Designing a minibinder against a Victivallis retropepsin-like protease

The target was a retropepsin-like aspartic protease from Victivallis, possibly a single domain of the full protein.

Target sequence: MDIFAFSLAYPKQADEIATPVSIGCCSEFCEKGDQPVHQCVAIWDTGATSSMIARHVAEKLGLHAIGQVRIAGVHGAQAANVYKIDLIFGNGMRIPEVKVSEAADGGGFDVLIGMDIIRQGVFIVDGSAGGTNVYFACPAISS

The site consisted mostly of strands, including the stretch from Phe4 to Tyr10, Ala18 to Pro20, and the area around Ile124, Asp126 and Tyr135.

Starting binder, 73 residues: RPRSLAAALERNGGVVEREGGRFTLVASAEDAERALRDLREHLRRTTNPRLRAALRRVIEQVEELLRQFRARQ

Computed backbone of the complex, before any changes:
């Protein structure tokens, strides 16, 4: 199934956009192969150029780095591992083989979904009526 | 816009309901029909032309998803 859609409704103006997600990988990209599915929180962030994964999640899944990128940090540029993961939302809805760079723990997310995913669909955040309604719909998601 | 909203989270790991958010995946024809009712209601209440255009695009995508679910059955 290539189409992916969800809604998210908050009763008040929200400070963040958080969805449940499970993280998986195939055996080529992690030590534990097809076994580990780690249930997490995804933060959707239009301010992120690319998606990221927290270090503790990468370690728990035993992910094998497929490369490195340089990321600007508080203390200057530094290398970060890159992994390939599956984002699993349930009911057969998934985004396979998403490239994510490692982020240090403490950022308040397990995985950060950035513009690499968001720009592929229509993403709406409407807080104008006192609550917050979020919609995302994409007819096909490429990773 | 900075990633500061993500950094304001109070928890690491696991699935959490944050600020009472209610997540609904569109994973069946029934889900798509419910989503379309809600989206069309939202469109009726919306006067901003850019938001209306964006809502119409989402509606079109969910309509296509509904067609695909029905074709599988």
């Amino acid at each position: 199934m290539d189409i992916f859609a969800f809604s998210l409704a908050y009763p008040k103006q929200a400070d963040e956009i958080a969805t449940p997600v499970s993280i998986g990988c195939c055996s080529e990209f992690c030590e534990k192969g097809d076994q580990p599915v780690h249930q997490c929180v995804a933060i959707w962030d239009t301010g992120a150029t690319s998606s990221m994964i927290a270090r503790h999640v990468a370690e728990k899944l035993g992910l094998h780095a497929i490369g490195q990128v340089r990321i600007a940090g508080v203390h200057g540029a530094q290398a970060a591992n890159v992994y390939k993961i599956d984002l699993i939302f349930g009911n057969g809805m998934r985004i396979p083989e998403v490239k994510v760079s490692e982020a240090a723990d403490g950022g308040g997310f397990d995985v950060l979904i950035g513009m690499d995913i968001i720009r592929q669909g229509v993403f709406i955040v409407d807080g104008s009526a006192g609550g917050t309604n979020v919609y995302f719909a994409c007819p096909a998601i490429s990773s | 816009r900075p990633r500061s909203l993500a950094a304001a989270l109070e928890r690491n790991g696991g699935v959490v309901e944050r600020e009472g958010g209610r997540f609904t995946l569109v994973a069946s024809a029934e889900d798509a029909e419910r989503a379309l009712r809600d989206l069309r209601e939202h469109l009726r209440r919306t006067t901003n032309p850019r938001l209306r255009a964006a809502l119409r695009r989402v509606i079109e995508q969910v309509e296509e998803l509904l067609r695909q679910f029905r074709a599988r059955q």

The structures and effects described here all came from a prediction model, and none was confirmed by experiment. Each candidate was made from the running best and compared with it, beginning with this starting binder, which the model could not place reliably. All replacements were in the binder.

1. E19P+L55A+L65E, changing one loop residue and two in the third helix, came out behind in the prediction. Neither version had a dependable pose, so contacts could not explain the difference.

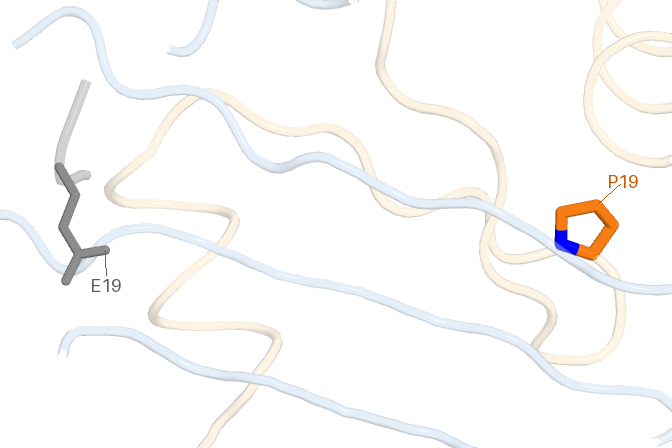
E19P, with the old binder overlaid on the new pose and no target residue near enough to draw; close-ups show old side chains in gray, new ones in orange and target residues in blue. Only one of the repeated predictions is pictured each time, with dashes for its possible hydrogen bonds; only those that persist from model to model count as bonds in the text.

2. G14I+Q68F, in a loop and the third helix, was less likely to bind, by the model. Both replacements added hydrophobic bulk, but placement remained uncertain and no specific cause could be assigned.

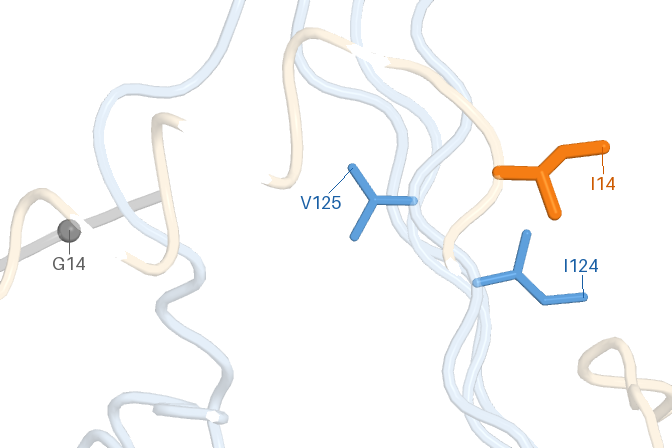
G14I near target Ile124 and Val125, with the old binder overlaid on the new pose.

3. L5I, in the first helix, came out ahead in the prediction and became the running best. The binder now had a credible pose, although Ile5 made no consistent target contact. Moving the side-chain branch closer to the backbone may have altered the binder's own packing, but the contacts left the gain unexplained.

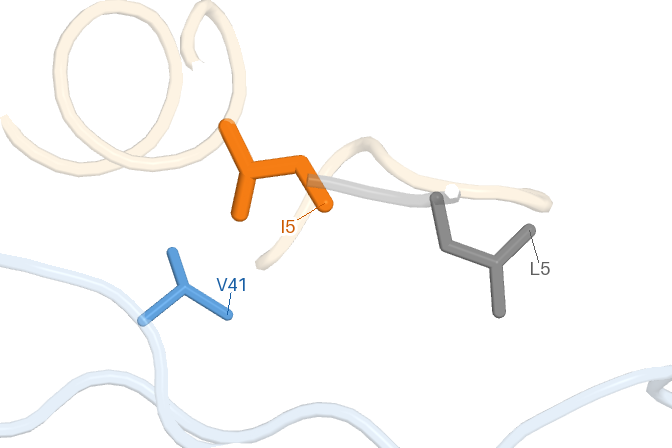
L5I beside target Val41, with the old binder overlaid on the new pose.

4. L51R, in the third helix, was predicted to destabilize the complex. Leu51 had grazed target Ile124 and Asp126, and with arginine the pose became uncertain. A nearby aspartate was apparently not enough to make a long, positively charged side chain useful here.

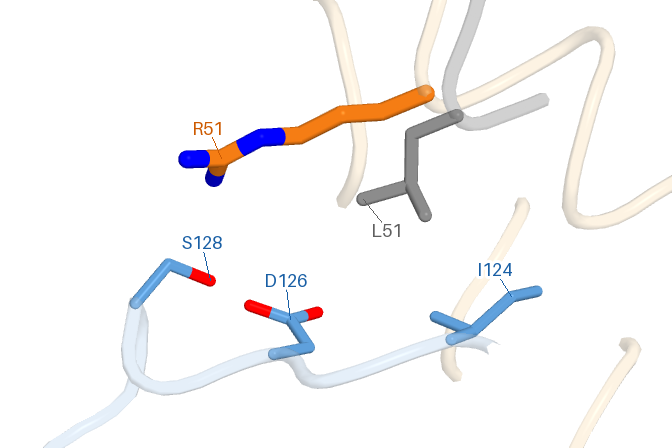
L51R with target Ile124, Asp126 and Ser128.

5. V16T, in the first strand, left the prediction essentially unchanged and was not kept. Val16 had packed against target Pro20, while the similarly shaped but more polar threonine only brushed target Leu8, Tyr10, Ala18 and Pro20.

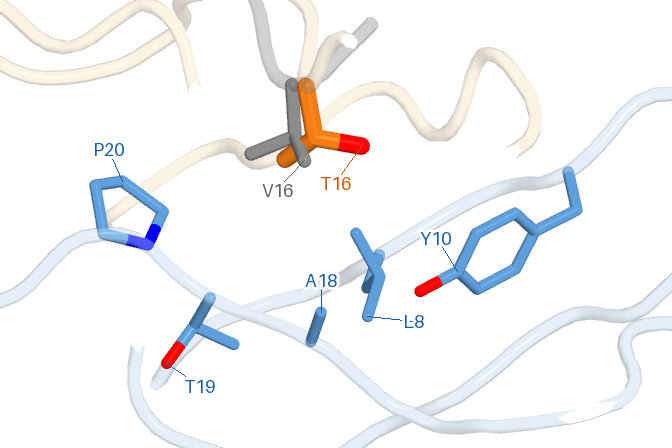
V16T among target Leu8, Tyr10, Ala18, Thr19 and Pro20.

6. With F23L, in the second strand, the candidate fell far behind in the prediction. Phe23 had rested on target Phe6, Thr19 and Pro20, and leucine gave no reliable pose. Hydrophobicity alone seemed insufficient, perhaps because this surface needed the broad face of a ring.

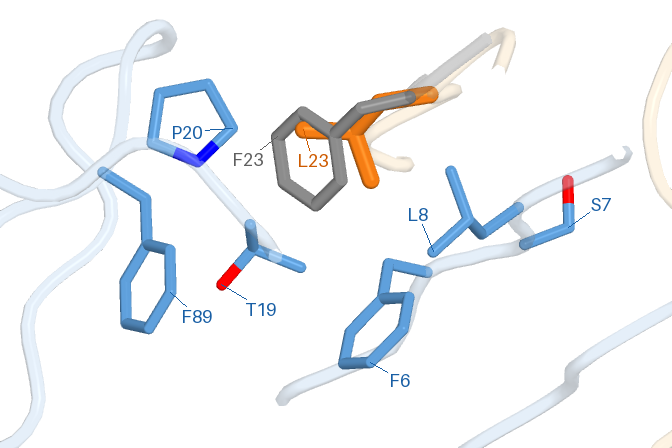
F23L with target Phe6, Leu8, Thr19, Pro20 and their neighbors.

7. L65V, in the third helix, was much less likely to bind, by the model. Leu65 had packed against target Ile3, and the binder lost its defined placement with valine. The shorter side chain may have failed to reach Ile3, and valine also suits helices less well.

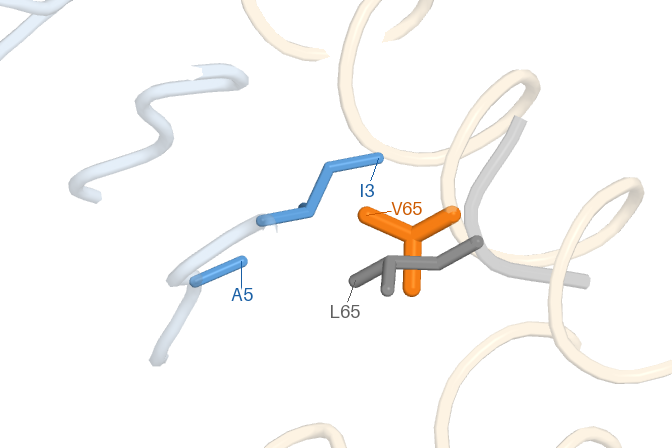
L65V beside target Ile3 and Ala5.

8. A6V+L9F, both in the first helix, came out behind in the prediction. Ala6 had lightly touched target Gln39, and Leu9 had lain against target Pro20. The enlarged pair gave no dependable pose, possibly through crowding, though either replacement could have been responsible.

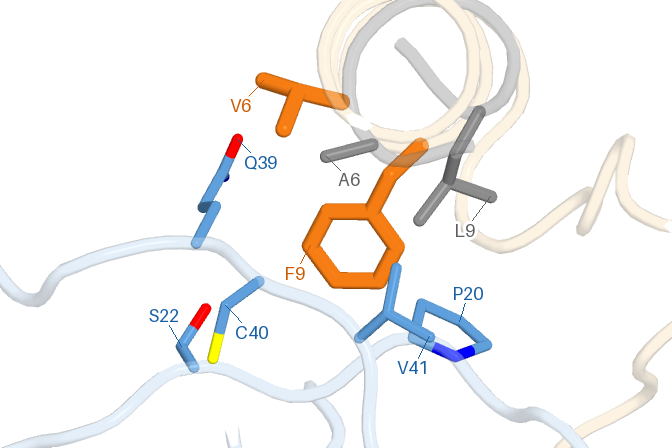
L9F and A6V near target Pro20, Ser22, Gln39, Cys40 and Val41.

9. R3K+L25F, in a loop and the second strand, was predicted to destabilize the complex severely. Arg3 had no persistent target contact, whereas Leu25 nestled against target Phe4, Phe89, Gly90 and Met93. That made position 25 the likelier reason the pose was lost, although this pair could not establish it.

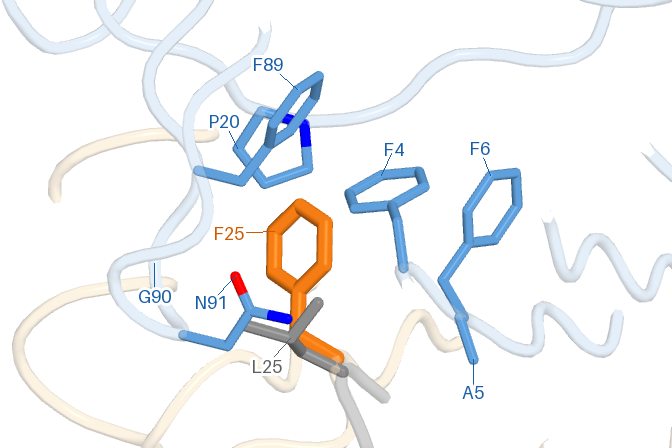
L25F with target Phe4, Phe89, Gly90 and surrounding residues.

10. R18N+A35E, in the first strand and second helix, was predicted to stabilize the complex, and both replacements were kept. Arg18 had formed a salt bridge with target Glu16, while Asn18 packed on target Pro20 instead. Ala35 had made no steady contact, but Glu35 hydrogen-bonded to target Ser7. Binder Glu19 also left the like charge of target Glu16 and settled against target Val41. Together these changes seemed to outweigh the lost salt bridge, though their shares could not be separated.

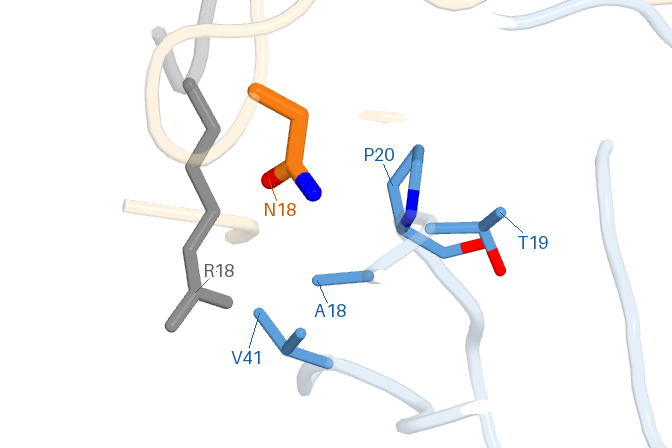
R18N near target Ala18, Thr19, Pro20 and Val41, with the old binder overlaid on the new pose.

11. L25F alone came out far behind in the prediction. Leucine's packing against target Phe4, Phe89, Gly90 and Met93 again gave way to an uncertain pose. This replacement was therefore harmful even without R3K, probably because the hydrophobic pocket could not accommodate a larger, rigid ring.

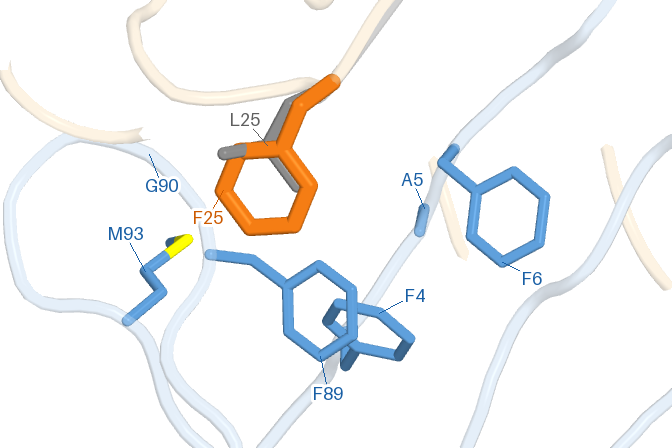
L25F among target Phe4, Ala5, Phe6, Phe89, Gly90 and Met93.

12. By the model, E10Q+F23H, in the first helix and second strand, was far less likely to bind. Glu10 had only skimmed target Asn91, while Phe23 covered target Phe6, Thr19 and Pro20. No reliable pose remained. Histidine's smaller, polar ring may have suited that patch poorly, consistent with F23L, but E10Q could also have contributed.

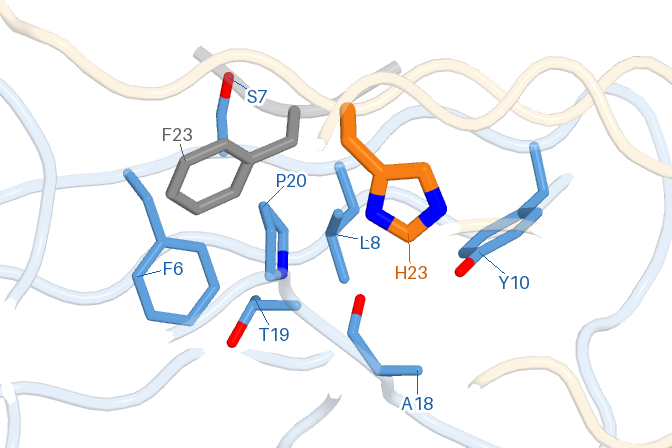
F23H with target Phe6, Leu8, Thr19, Pro20 and nearby residues.

13. N18F, in the first strand, came out ahead in the prediction and was carried forward. Asn18 had packed only on target Pro20, but phenylalanine spread across target Ala18, Thr19, Pro20 and Val41. Binder Phe23 gained contact with target Leu8, while binder Glu19 lost target Val41. The ring probably helped by covering more of this largely nonpolar surface.

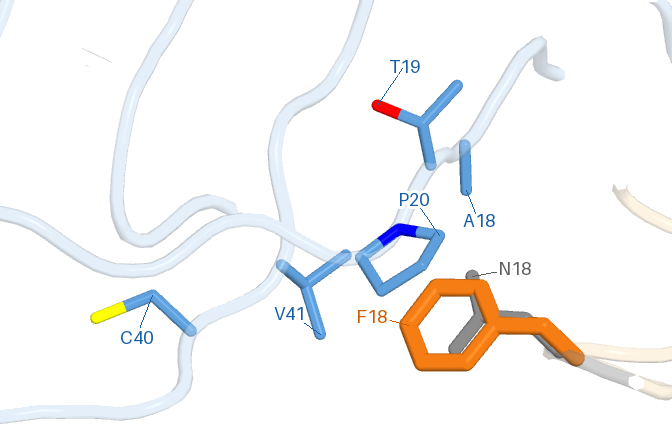
N18F against target Ala18, Thr19, Pro20, Cys40 and Val41.

14. V26R+L39R+L51Y, spanning the second strand and the last two helices, was predicted to destabilize the complex greatly. Val26 had packed on target Ala5 and shared a backbone hydrogen bond with it. Leu39 had lain against target Tyr135, and Leu51 against target Asp126. Burying larger, charged or polar groups may have cost the binder its pose, but no single replacement could be blamed.

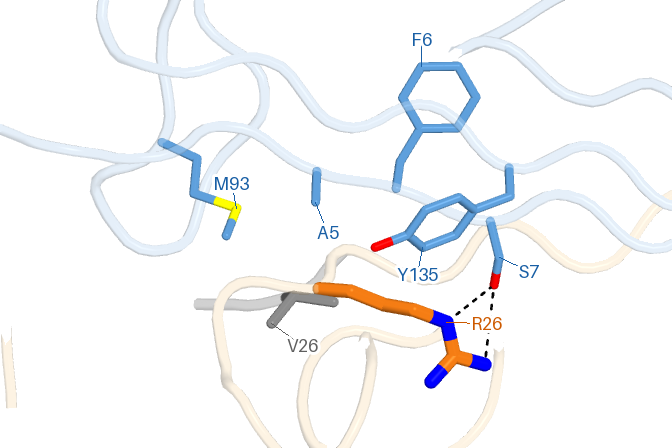
V26R near target Ala5, Phe6, Ser7, Met93 and Tyr135.

15. A27I, in the loop after the second strand, finished far behind in the prediction. Ala27 had fitted against target Asn91 and Met93, whereas isoleucine retained only Asn91. The pose survived, but the branched side chain was probably too bulky to sit as closely.

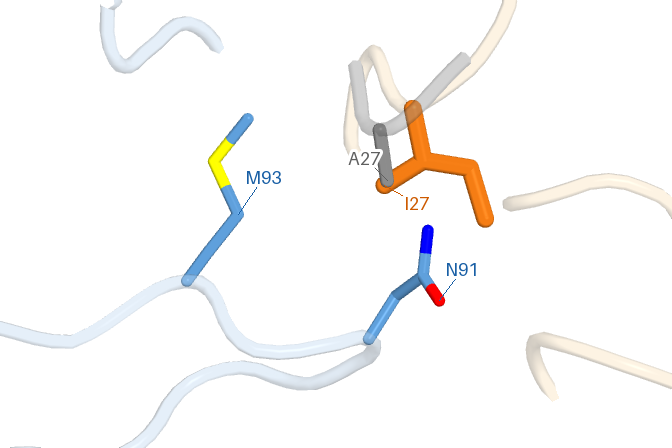
A27I beside target Asn91 and Met93.

16. F18W+G21A+T24S, across both strands, was more likely to bind, by the model, and became the running best. Trp18 covered the same target residues as Phe18. Ala21 packed on target Tyr10, where glycine had made only glancing contact with target Ala9 and Tyr10. Ser24 preserved threonine's backbone hydrogen bond with target Ser7, and binder Glu19 lost contact with target Ala18. The larger ring or the added methyl at position 21 may have helped, but neither was tested alone.

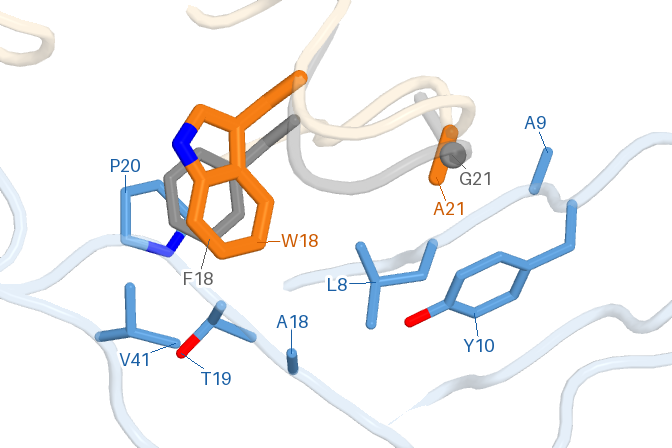
F18W and G21A with target Tyr10, Ala18, Thr19, Pro20, Val41 and their neighbors.

17. V62L, in the third helix, came out behind in the prediction. Both valine and leucine made only light contact with target Ala5 and Ala137, so the contacts did not account for the decline.

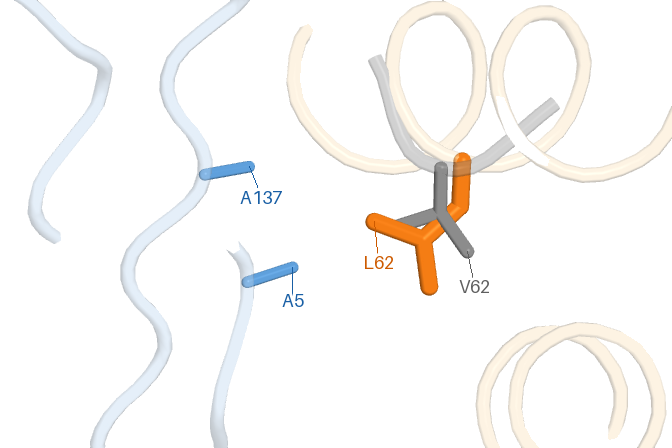
V62L near target Ala5 and Ala137.

Candidate 16 was the best overall, carrying L5I+R18W+G21A+T24S+A35E relative to the start. It came out far ahead of the starting binder in the prediction, with a confidently modelled interface.

Final binder: RPRSIAAALERNGGVVEWEGARFSLVASAEDAERELRDLREHLRRTTNPRLRAALRRVIEQVEELLRQFRARQ

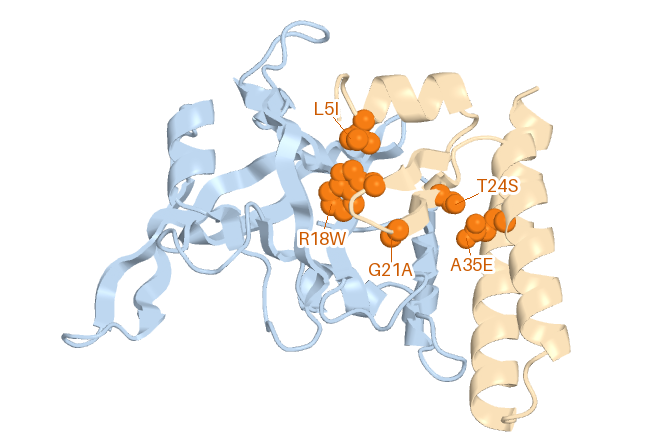
The final complex, with the target in pale blue, the binder in pale orange and side chains that differ from the start as orange spheres.

The predictions favored a binder that paired its second strand with the target, through backbone hydrogen bonds from binder Arg22, Ser24 and Val26 to target Ala9, Ser7 and Ala5. Around this pairing, they favored a large aromatic at binder position 18 over target Ala18, Thr19, Pro20 and Val41, phenylalanine at 23 against target Phe6, Leu8, Thr19 and Pro20, leucine at 25 in the pocket by target Phe4 and Phe89, and a small alanine at 27 beside target Met93.

On the helices, the preferred design had binder Ile5 against target Pro20 and Gln39, and binder Leu65 reaching target Ile3. Binder Leu39, Leu55 and Val58 packed around target Tyr135, while binder His42 hydrogen-bonded to target Asp126 and Tyr135. Binder Glu35 and Ala21 added contacts with target Ser7 and Tyr10, though their individual value remained uncertain.

The model argued against smaller side chains at binder positions 23 and 65, bulkier ones at 25, 27 and 62, and arginine at 51. Overall, it favored a paired strand flanked by closely fitted hydrophobic side chains, with added bulk most clearly rewarded at position 18.